The starting design is a nanobody (VHH) directed at a thioredoxin-dependent peroxiredoxin from Phycisphaerae, and it sits on the target mainly through CDR2 and CDR3. Every effect on binding described here, like every structure, comes from computational prediction rather than from experiment.

Target sequence: MPLLKVGAKIPAFLLKDSKGKAFGSSDLKGRYCVIYFYPRDDTPGCTMEACEFRDLSKTFEKLDVEIFGVSSDSADSHVKFSDKFSLNFRLIVDTPDKLGRSPFAMKLGVWQRKIMYGKNYMGVVRTTFLISPVGTVAQRWDKVKPEGHAKEVAQTIADLKKGVKAIKRAANKVAAQEKKSKAAK

Starting design: QVQLVESGGGSVQAGGSLRLSCAASGSIISKMGVGWYRQAPGKQRELVAAISRNGDEAYADFVKGRFTISRDNAKNTVYLQMNSLKPEDTAVYYCKAREFRGGYGGGSDDYWGQGTQVTVSS

Predicted starting complex, target first:
Amino acid sequence: MPLLKVGAKIPAFLLKDSKGKAFGSSDLKGRYCVIYFYPRDDTPGCTMEACEFRDLSKTFEKLDVEIFGVSSDSADSHVKFSDKFSLNFRLIVDTPDKLGRSPFAMKLGVWQRKIMYGKNYMGVVRTTFLISPVGTVAQRWDKVKPEGHAKEVAQTIADLKKGVKAIKRAANKVAAQEKKSKAAK
Amino acid sequence: QVQLVESGGGSVQAGGSLRLSCAASGSIISKMGVGWYRQAPGKQRELVAAISRNGDEAYADFVKGRFTISRDNAKNTVYLQMNSLKPEDTAVYYCKAREFRGGYGGGSDDYWGQGTQVTVSS
Repeated sequence: MPLLKVGAKIPAFLLKDSKGKAFGSSDLKGRYCVIYFYPRDDTPGCTMEACEFRDLSKTFEKLDVEIFGVSSDSADSHVKFSDKFSLNFRLIVDTPDKLGRSPFAMKLGVWQRKIMYGKNYMGVVRTTFLISPVGTVAQRWDKVKPEGHAKEVAQTIADLKKGVKAIKRAANKVAAQEKKSKAAK
Repeated sequence: QVQLVESGGGSVQAGGSLRLSCAASGSIISKMGVGWYRQAPGKQRELVAAISRNGDEAYADFVKGRFTISRDNAKNTVYLQMNSLKPEDTAVYYCKAREFRGGYGGGSDDYWGQGTQVTVSS
């Protein structure tokens, strides 16, 4: 499956977080959401990534953005990972299928061919999606390097929102000018 | 208890405009994410546009710049301005408000309006 493209609608899904609470495509509506895929709980890169998202929680709160971390680790593993590092966002269980694949990662094109020690295998590629309030992909980060990523995501969202506001203000000025021109007639 | 009342629906010729309103009571609309959904006969309800608590707007691809969602906090109301209407826009339009509970990573509650009919004739 190719990576879900920017502009595309998130496909329907229903999963559970580490506490057994439902997490589905409907939960991504009404504000911006970040869904980041990582290979495995409690490994150095994945821990760095999670802790950096945790440390920026006030920034993401100010931006009205909810963060979701996704891996195929069990709910129990997610609870231990979250407790160990005092994570403050939801971790989602992408329950492996009978072939050990990650079905949600596959659905979004995040399950890809990788090379390790000269061998090809399929696995989760570190990928982050920004989902708009209507459930479309607003931005995507591919082959993410953990260090500095959460800050990059936060900055991109802030810049995106500034750009949208500037476009809207310019359009409002044009509309107001057109109204004045009509009234002068 | 939160209640949402839609208004502004009606019949219009293709190319015309309508403004839908979603007035909230029992809660403050600015603390909620609000979406406009539509449902045509025999079809599934689909999200048209949404506005976040911070005023972030987003639109379904089929909108193609024809609709604008906005919020008036003083009137506790969310609007959907619908321009360049087409017959395929004919549907019942619903507003849905999402109240986010707790802090970062908390749950949410959803509230639906009763719907307002929009009919676009060719």

Residues are numbered sequentially along each chain, not by an antibody scheme. The binder's framework Leu47 and CDR2 Ala50 and Ala58 rest on a loop patch formed by target Pro133 and Val134. Further CDR2 residues make salt bridges: Arg53 to target Asp64, Asp56 to target Lys161 and Glu57 to target Lys168. In CDR3, Arg98 hydrogen-bonds to the backbone of target Ser26 and Lys29, Phe100 lies against target Arg31, and Tyr104 reaches target Asn88 and Phe89. Each trial alters the binder and is compared with the incumbent, the best design so far.

Trial 1, p.Ala58Asp in CDR2, ranks far worse. Alanine rests against target Pro133 and Val134, whereas the aspartate variant cannot be placed reliably, leaving no contacts to explain the loss.

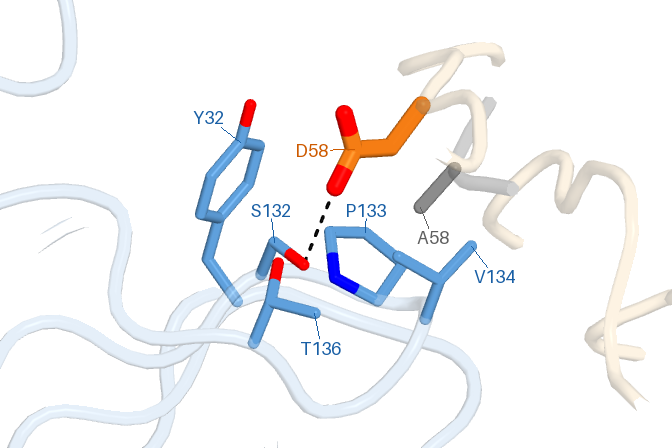
p.Ala58Asp near target Ser132, Pro133 and Val134, with the old side chain gray, the new one orange and target residues blue. Dashes in these pictures mark polar contacts in a single prediction; the text follows the consensus of the predictions, so the two can differ.

Trial 2, p.Asn54Val in CDR2, is a large predicted gain and becomes the incumbent. Valine gives up asparagine's hydrogen bonds to the backbone of target Lys62 and Leu63 but stays against target Asp64. A compact nonpolar group may be cheaper to bury here than an amide, though the contacts alone do not explain the gain.

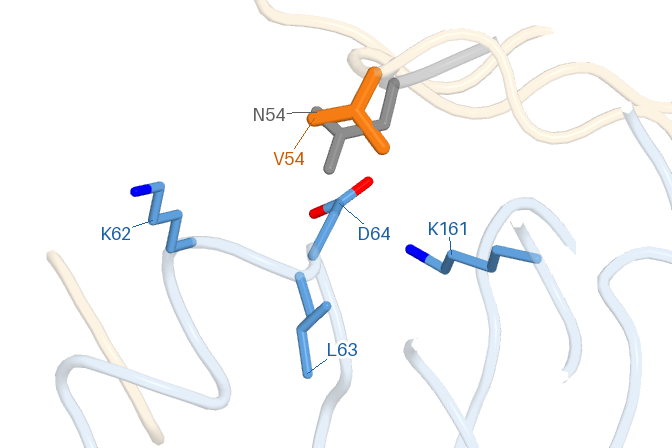
p.Asn54Val beside target Lys62, Leu63 and Asp64.

Trial 3 combines p.Ile51Leu, p.Asp56Tyr and p.Gly106Asp, and is expected to be a much weaker binder. No dependable pose emerges. Of the replaced residues, only Asp56 has substantial contacts, with target Tyr32 and Lys161, so removing its salt bridge is a plausible but unisolated cause.

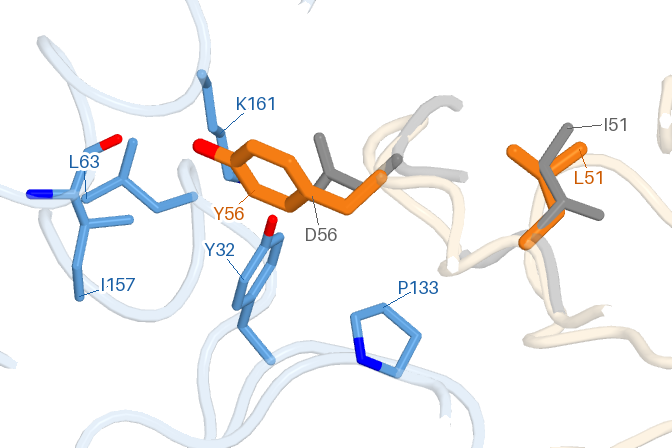
p.Asp56Tyr and p.Ile51Leu, overlaid on the earlier pose, with target Tyr32, Pro133 and Lys161.

Trial 4, with p.Ala58Leu, p.Tyr59Trp and p.Tyr104Gly, is predicted to bind far worse, and its placement is uncertain. It adds bulk near target Val134 and removes the ring that meets target Asn88 and Phe89. These effects cannot be separated.

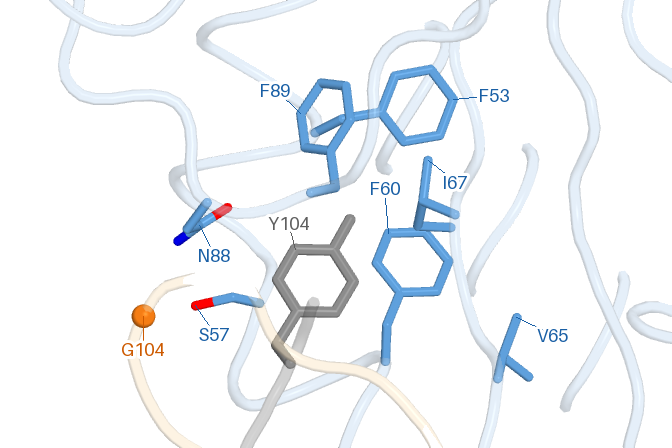
p.Tyr104Gly, overlaid on the earlier pose, near target Ser57, Asn88 and Phe89.

Trial 5, p.Gly33Leu in CDR1, gives a large predicted loss. Glycine only grazes target Gly30, while leucine presses against Gly30 and Arg31, and the pose shifts. Although new contacts form, binder Ala50, Ser52 and Asp56 part from target Pro133, Arg31 and Tyr32, respectively. The added bulk probably levers CDR2 out of place.

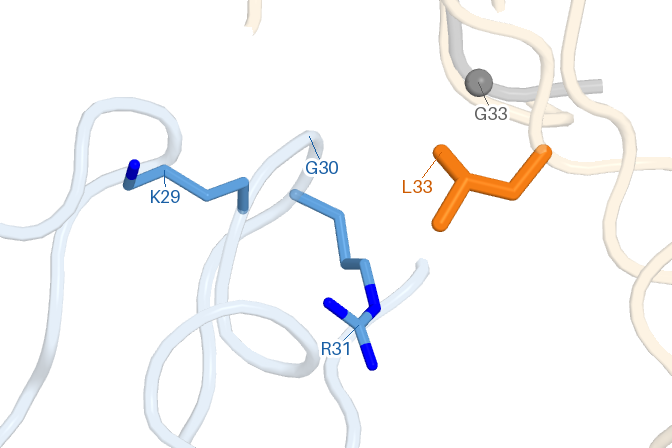
p.Gly33Leu beside target Lys29, Gly30 and Arg31.

Trial 6 pairs p.Val54Pro with p.Tyr104Phe and ranks worse. Proline still meets target Asp64, and phenylalanine still meets target Asn88 and Phe89, so the contacts do not account for the result.

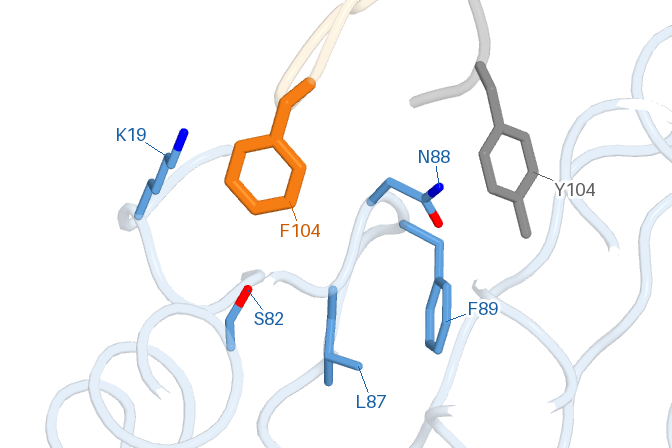
p.Tyr104Phe near target Asn88 and Phe89, with the old binder overlaid on the new pose.

Trial 7, p.Ala58Asp with p.Phe100Tyr, is a better predicted binder, and both substitutions are carried forward. Asp58 keeps the contact with target Pro133 and Val134 and adds hydrogen bonds to target Ser132 and the Val134 backbone, which may offset the cost of burying a carboxylate. Tyr100 stays against target Arg31, and binder Arg53 gains a backbone hydrogen bond to target Asp64. Since p.Ala58Asp alone ranks far worse in trial 1, its effect appears to depend on Val54, Tyr100 or both.

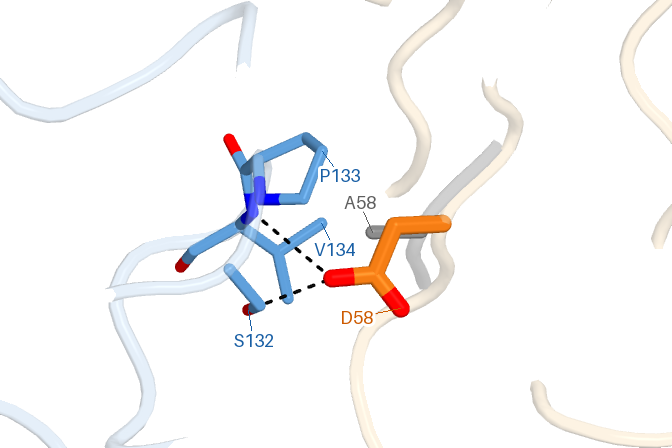
p.Ala58Asp with target Ser132, Pro133 and Val134.

Trial 8 introduces p.Ile51Phe, p.Glu57Lys and p.Tyr100His, and is a much poorer predicted binder. The pose shifts, Phe51 finds no lasting contact, and His100 lies against target Glu61 instead of Arg31. Lys57 retains only a backbone hydrogen bond to target Lys168, and replacing a salt bridge with like charges may contribute to the loss.

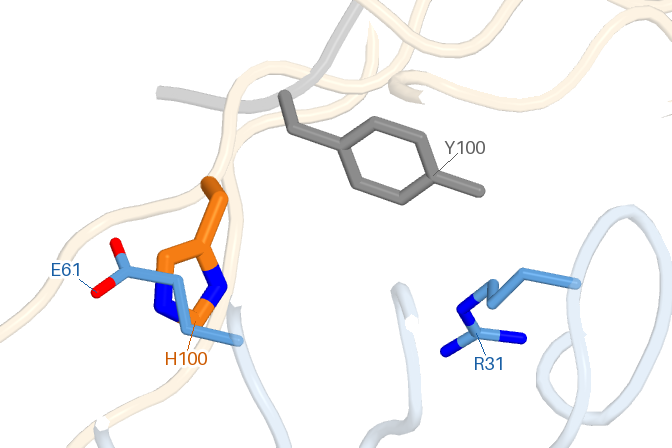
p.Tyr100His with target Arg31 and Glu61.

Trial 9, p.Val54Thr with p.Tyr100Phe, ranks far worse. Threonine stays against target Asp64 and adds a hydrogen bond to target Lys161, while phenylalanine remains on target Arg31. The contacts show no obvious defect, but either renewed polarity at position 54 or the missing hydroxyl at 100 could be responsible.

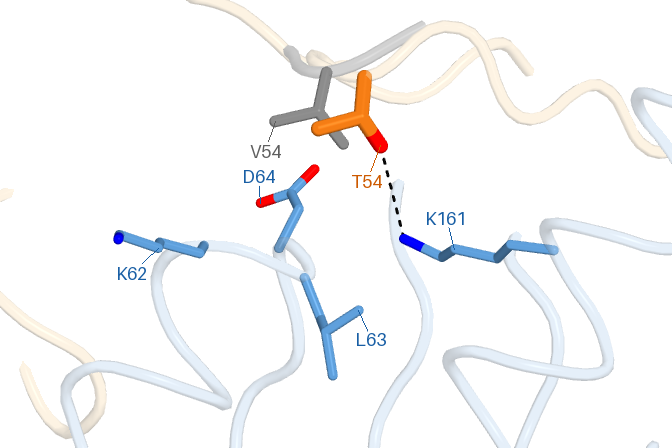
p.Val54Thr among target Lys62, Leu63, Asp64 and Lys161.

Trial 10, p.Arg53Gln with p.Gly105Lys, is expected to be a far weaker binder. Glutamine removes the like charge near target Arg31 but trades the salt bridge to target Asp64 for a neutral hydrogen bond. Lys105 finds no steady partner. The salt bridge may be worth more than the repulsion costs, although neither substitution is tested alone.

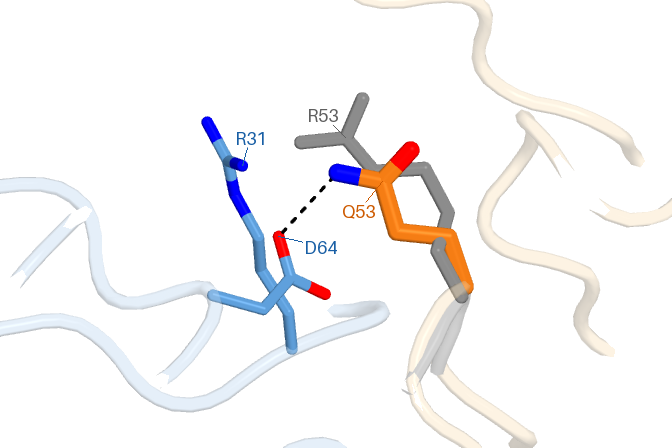
p.Arg53Gln with target Arg31 and Asp64.

Trial 11 brings together p.Tyr100Phe, p.Tyr104Met and p.Gly106Gln, for a predicted loss. Phe100 keeps target Arg31, Met104 touches target Ser57, Ile67 and Phe89 but leaves Asn88, and Gln106 makes no persistent contact. Binder Arg53 also loses its backbone hydrogen bond to target Asp64. As in trial 9, removing the Tyr100 hydroxyl accompanies a loss without being isolated.

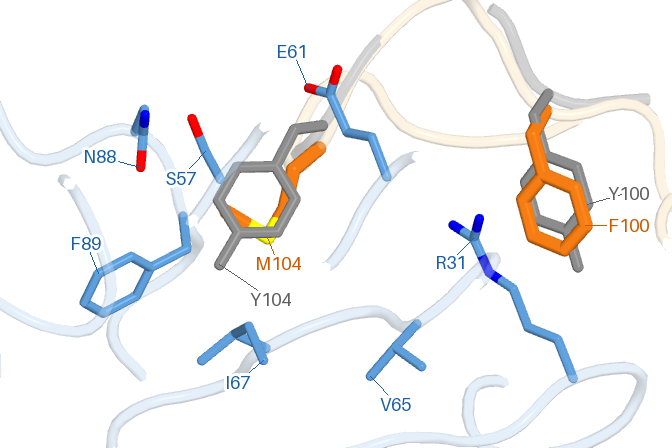
p.Tyr104Met and p.Tyr100Phe with target Arg31, Ser57, Ile67 and Phe89.

Trial 12, p.Arg98Lys in CDR3, ranks about the same, and the incumbent stays. Lysine keeps the hydrogen bond to the backbone of target Ser26 but not that to Lys29, suggesting that a long, positively charged donor is sufficient.

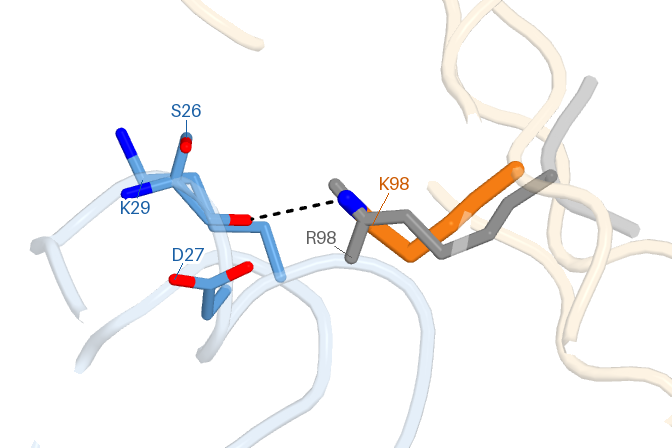
p.Arg98Lys near target Ser26, Asp27 and Lys29.

Trial 13, p.Asp56Glu in CDR2, is predicted to bind far worse. Aspartate lies against target Tyr32 and pairs with Lys161 on a target helix, but the glutamate variant has no reliable pose. The charge is unchanged, so the extra methylene presumably fits poorly.

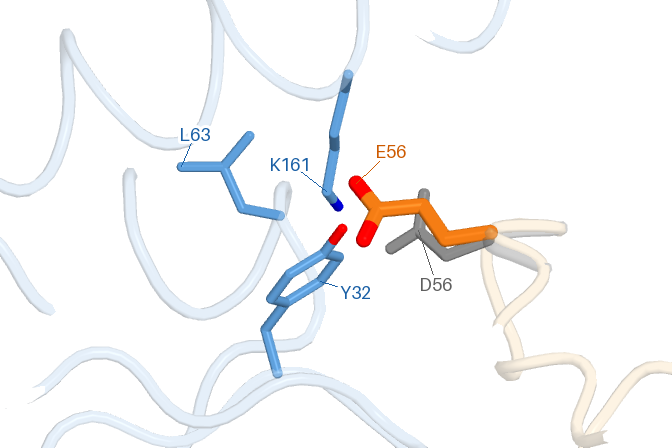
p.Asp56Glu, overlaid on the earlier pose, with target Tyr32, Leu63 and Lys161.

Trial 14, comprising p.Ser52Thr, p.Gly103Leu and p.Gly105Ser, ranks better and becomes the incumbent. Thr52 keeps target Arg31 and also reaches Pro133, presumably through its added methyl group. Leu103 gains contact with target Ser57, while Ser105 has no regular partner. Fuller packing or a less flexible CDR3 could explain the gain, and no single substitution can be credited.

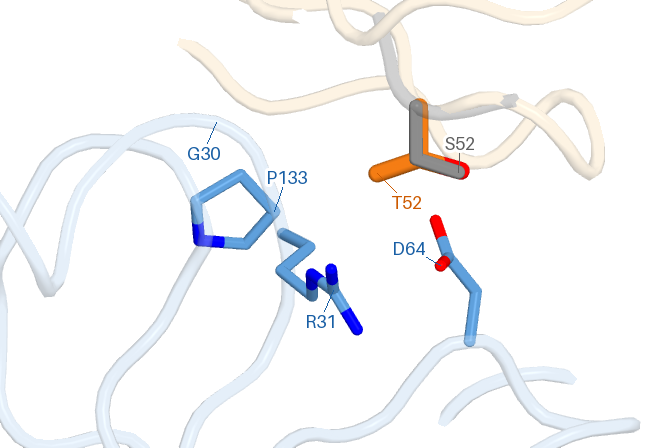
p.Ser52Thr with target Gly30, Arg31 and Pro133.

Trial 15, p.Tyr104Thr in CDR3, leaves predicted binding essentially unchanged and is not retained. Threonine meets target Arg90 instead of Asn88 and Phe89, and binder Leu103 lets go of target Ser57. The aromatic ring thus appears dispensable in this design.

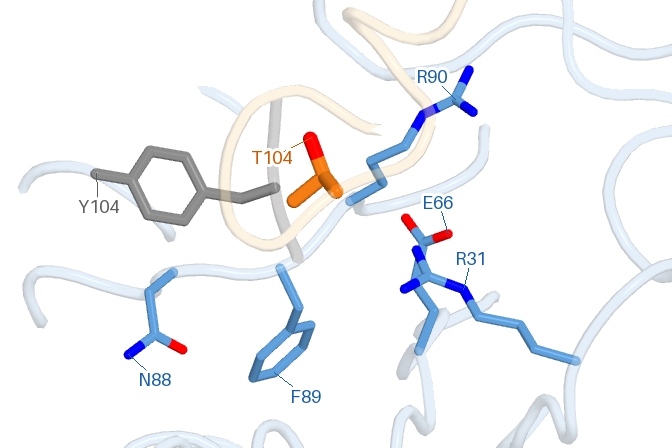
p.Tyr104Thr near target Asn88, Phe89 and Arg90.

Trial 16 applies p.Val54Leu, p.Asp56His and p.Tyr100Gly, and is a far poorer predicted binder, with no trustworthy placement. It enlarges the side chain beside target Asp64, removes the acid paired with target Lys161, and deletes the tyrosine that covers target Arg31 and bonds to the Lys29 backbone. Any of these could be responsible.

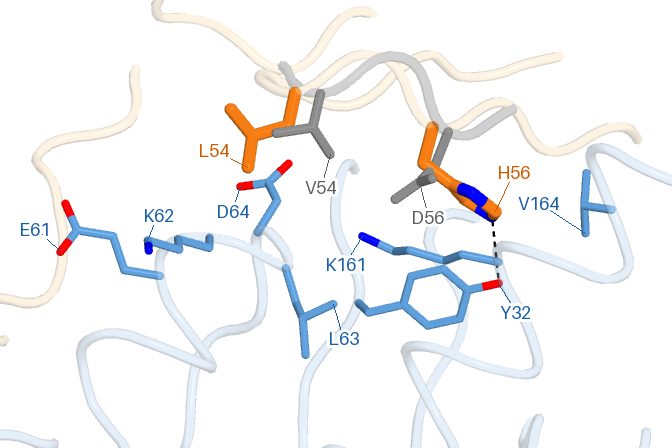
p.Asp56His and p.Val54Leu, with target Tyr32, Asp64 and Lys161.

Trial 17, p.Glu57Gly with p.Arg98His, produces a large predicted loss. Glycine forfeits the salt bridge to target Lys168. His98 keeps the hydrogen bond to the target Lys29 backbone and touches Gly30, but no longer reaches Ser26. The missing salt bridge echoes trial 8, though the shorter donor may also matter.

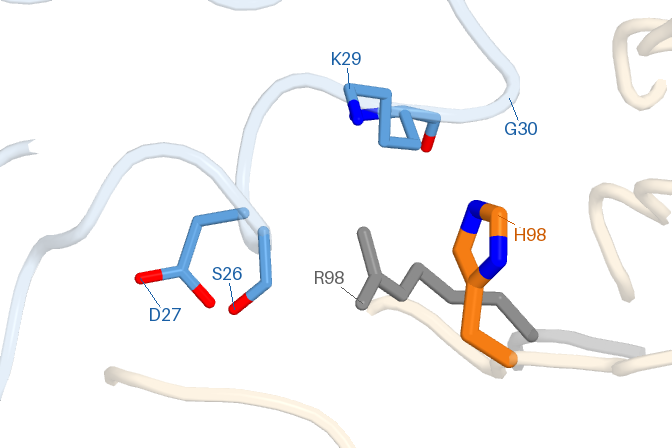
p.Arg98His with target Ser26, Lys29 and Gly30.

Trial 18, p.Thr52Ala in CDR2, ranks far worse. Threonine spans target Arg31 and Pro133, whereas the alanine variant cannot be positioned with confidence. Serine and threonine both support a pose, so the hydroxyl or the greater size probably matters.

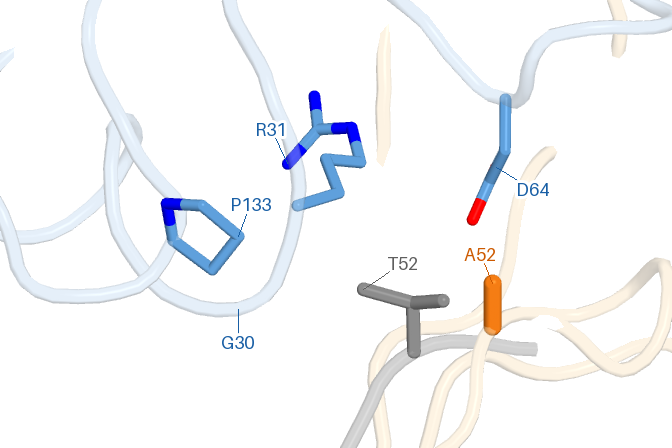
p.Thr52Ala with target Arg31, Asp64 and Pro133.

The best design overall comes from trial 14 and carries p.Ser52Thr, p.Asn54Val, p.Ala58Asp, p.Phe100Tyr, p.Gly103Leu and p.Gly105Ser. It is predicted to bind far better than the start, with a confidently modelled interface.

Final design: QVQLVESGGGSVQAGGSLRLSCAASGSIISKMGVGWYRQAPGKQRELVAAITRVGDEDYADFVKGRFTISRDNAKNTVYLQMNSLKPEDTAVYYCKAREYRGLYSGGSDDYWGQGTQVTVSS

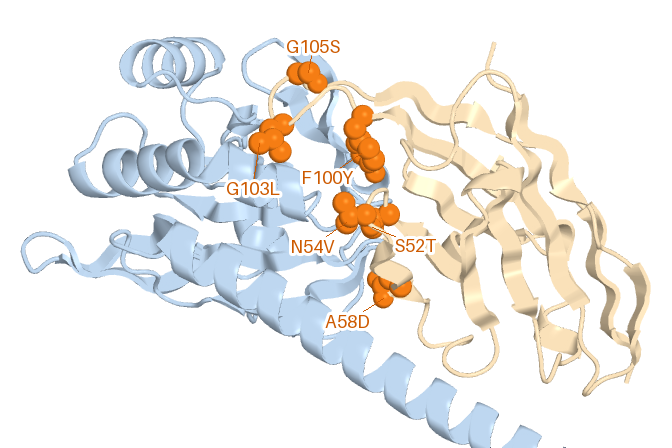
The whole final complex, with the target pale blue, the binder pale orange and side chains that differ from the start as orange spheres.

For this target, the predictions favor an interface carried by closely fitted CDR2 side chains. Binder position 52 suits threonine between target Arg31 and Pro133, and position 54 suits compact, nonpolar valine. Arg53, Asp56 and Glu57 complement the charges of target Asp64, Lys161 and Lys168, with the firmest evidence for Asp56, where even glutamate is disfavored. Asp58 supplies hydrogen bonds at target Ser132 and Val134, but is favored only in the company of Val54 and Tyr100.

In CDR3, the predictions favor tyrosine at 100 against target Arg31, accept arginine or lysine at 98, and tolerate threonine in place of tyrosine at 104. Leu103 and Ser105 belong to a favorable combination but are untested alone. The changes to avoid are bulk at position 33, trimming position 52 to alanine, lengthening Asp56 and, less certainly, removing the CDR2 salt bridges or the Tyr100 hydroxyl.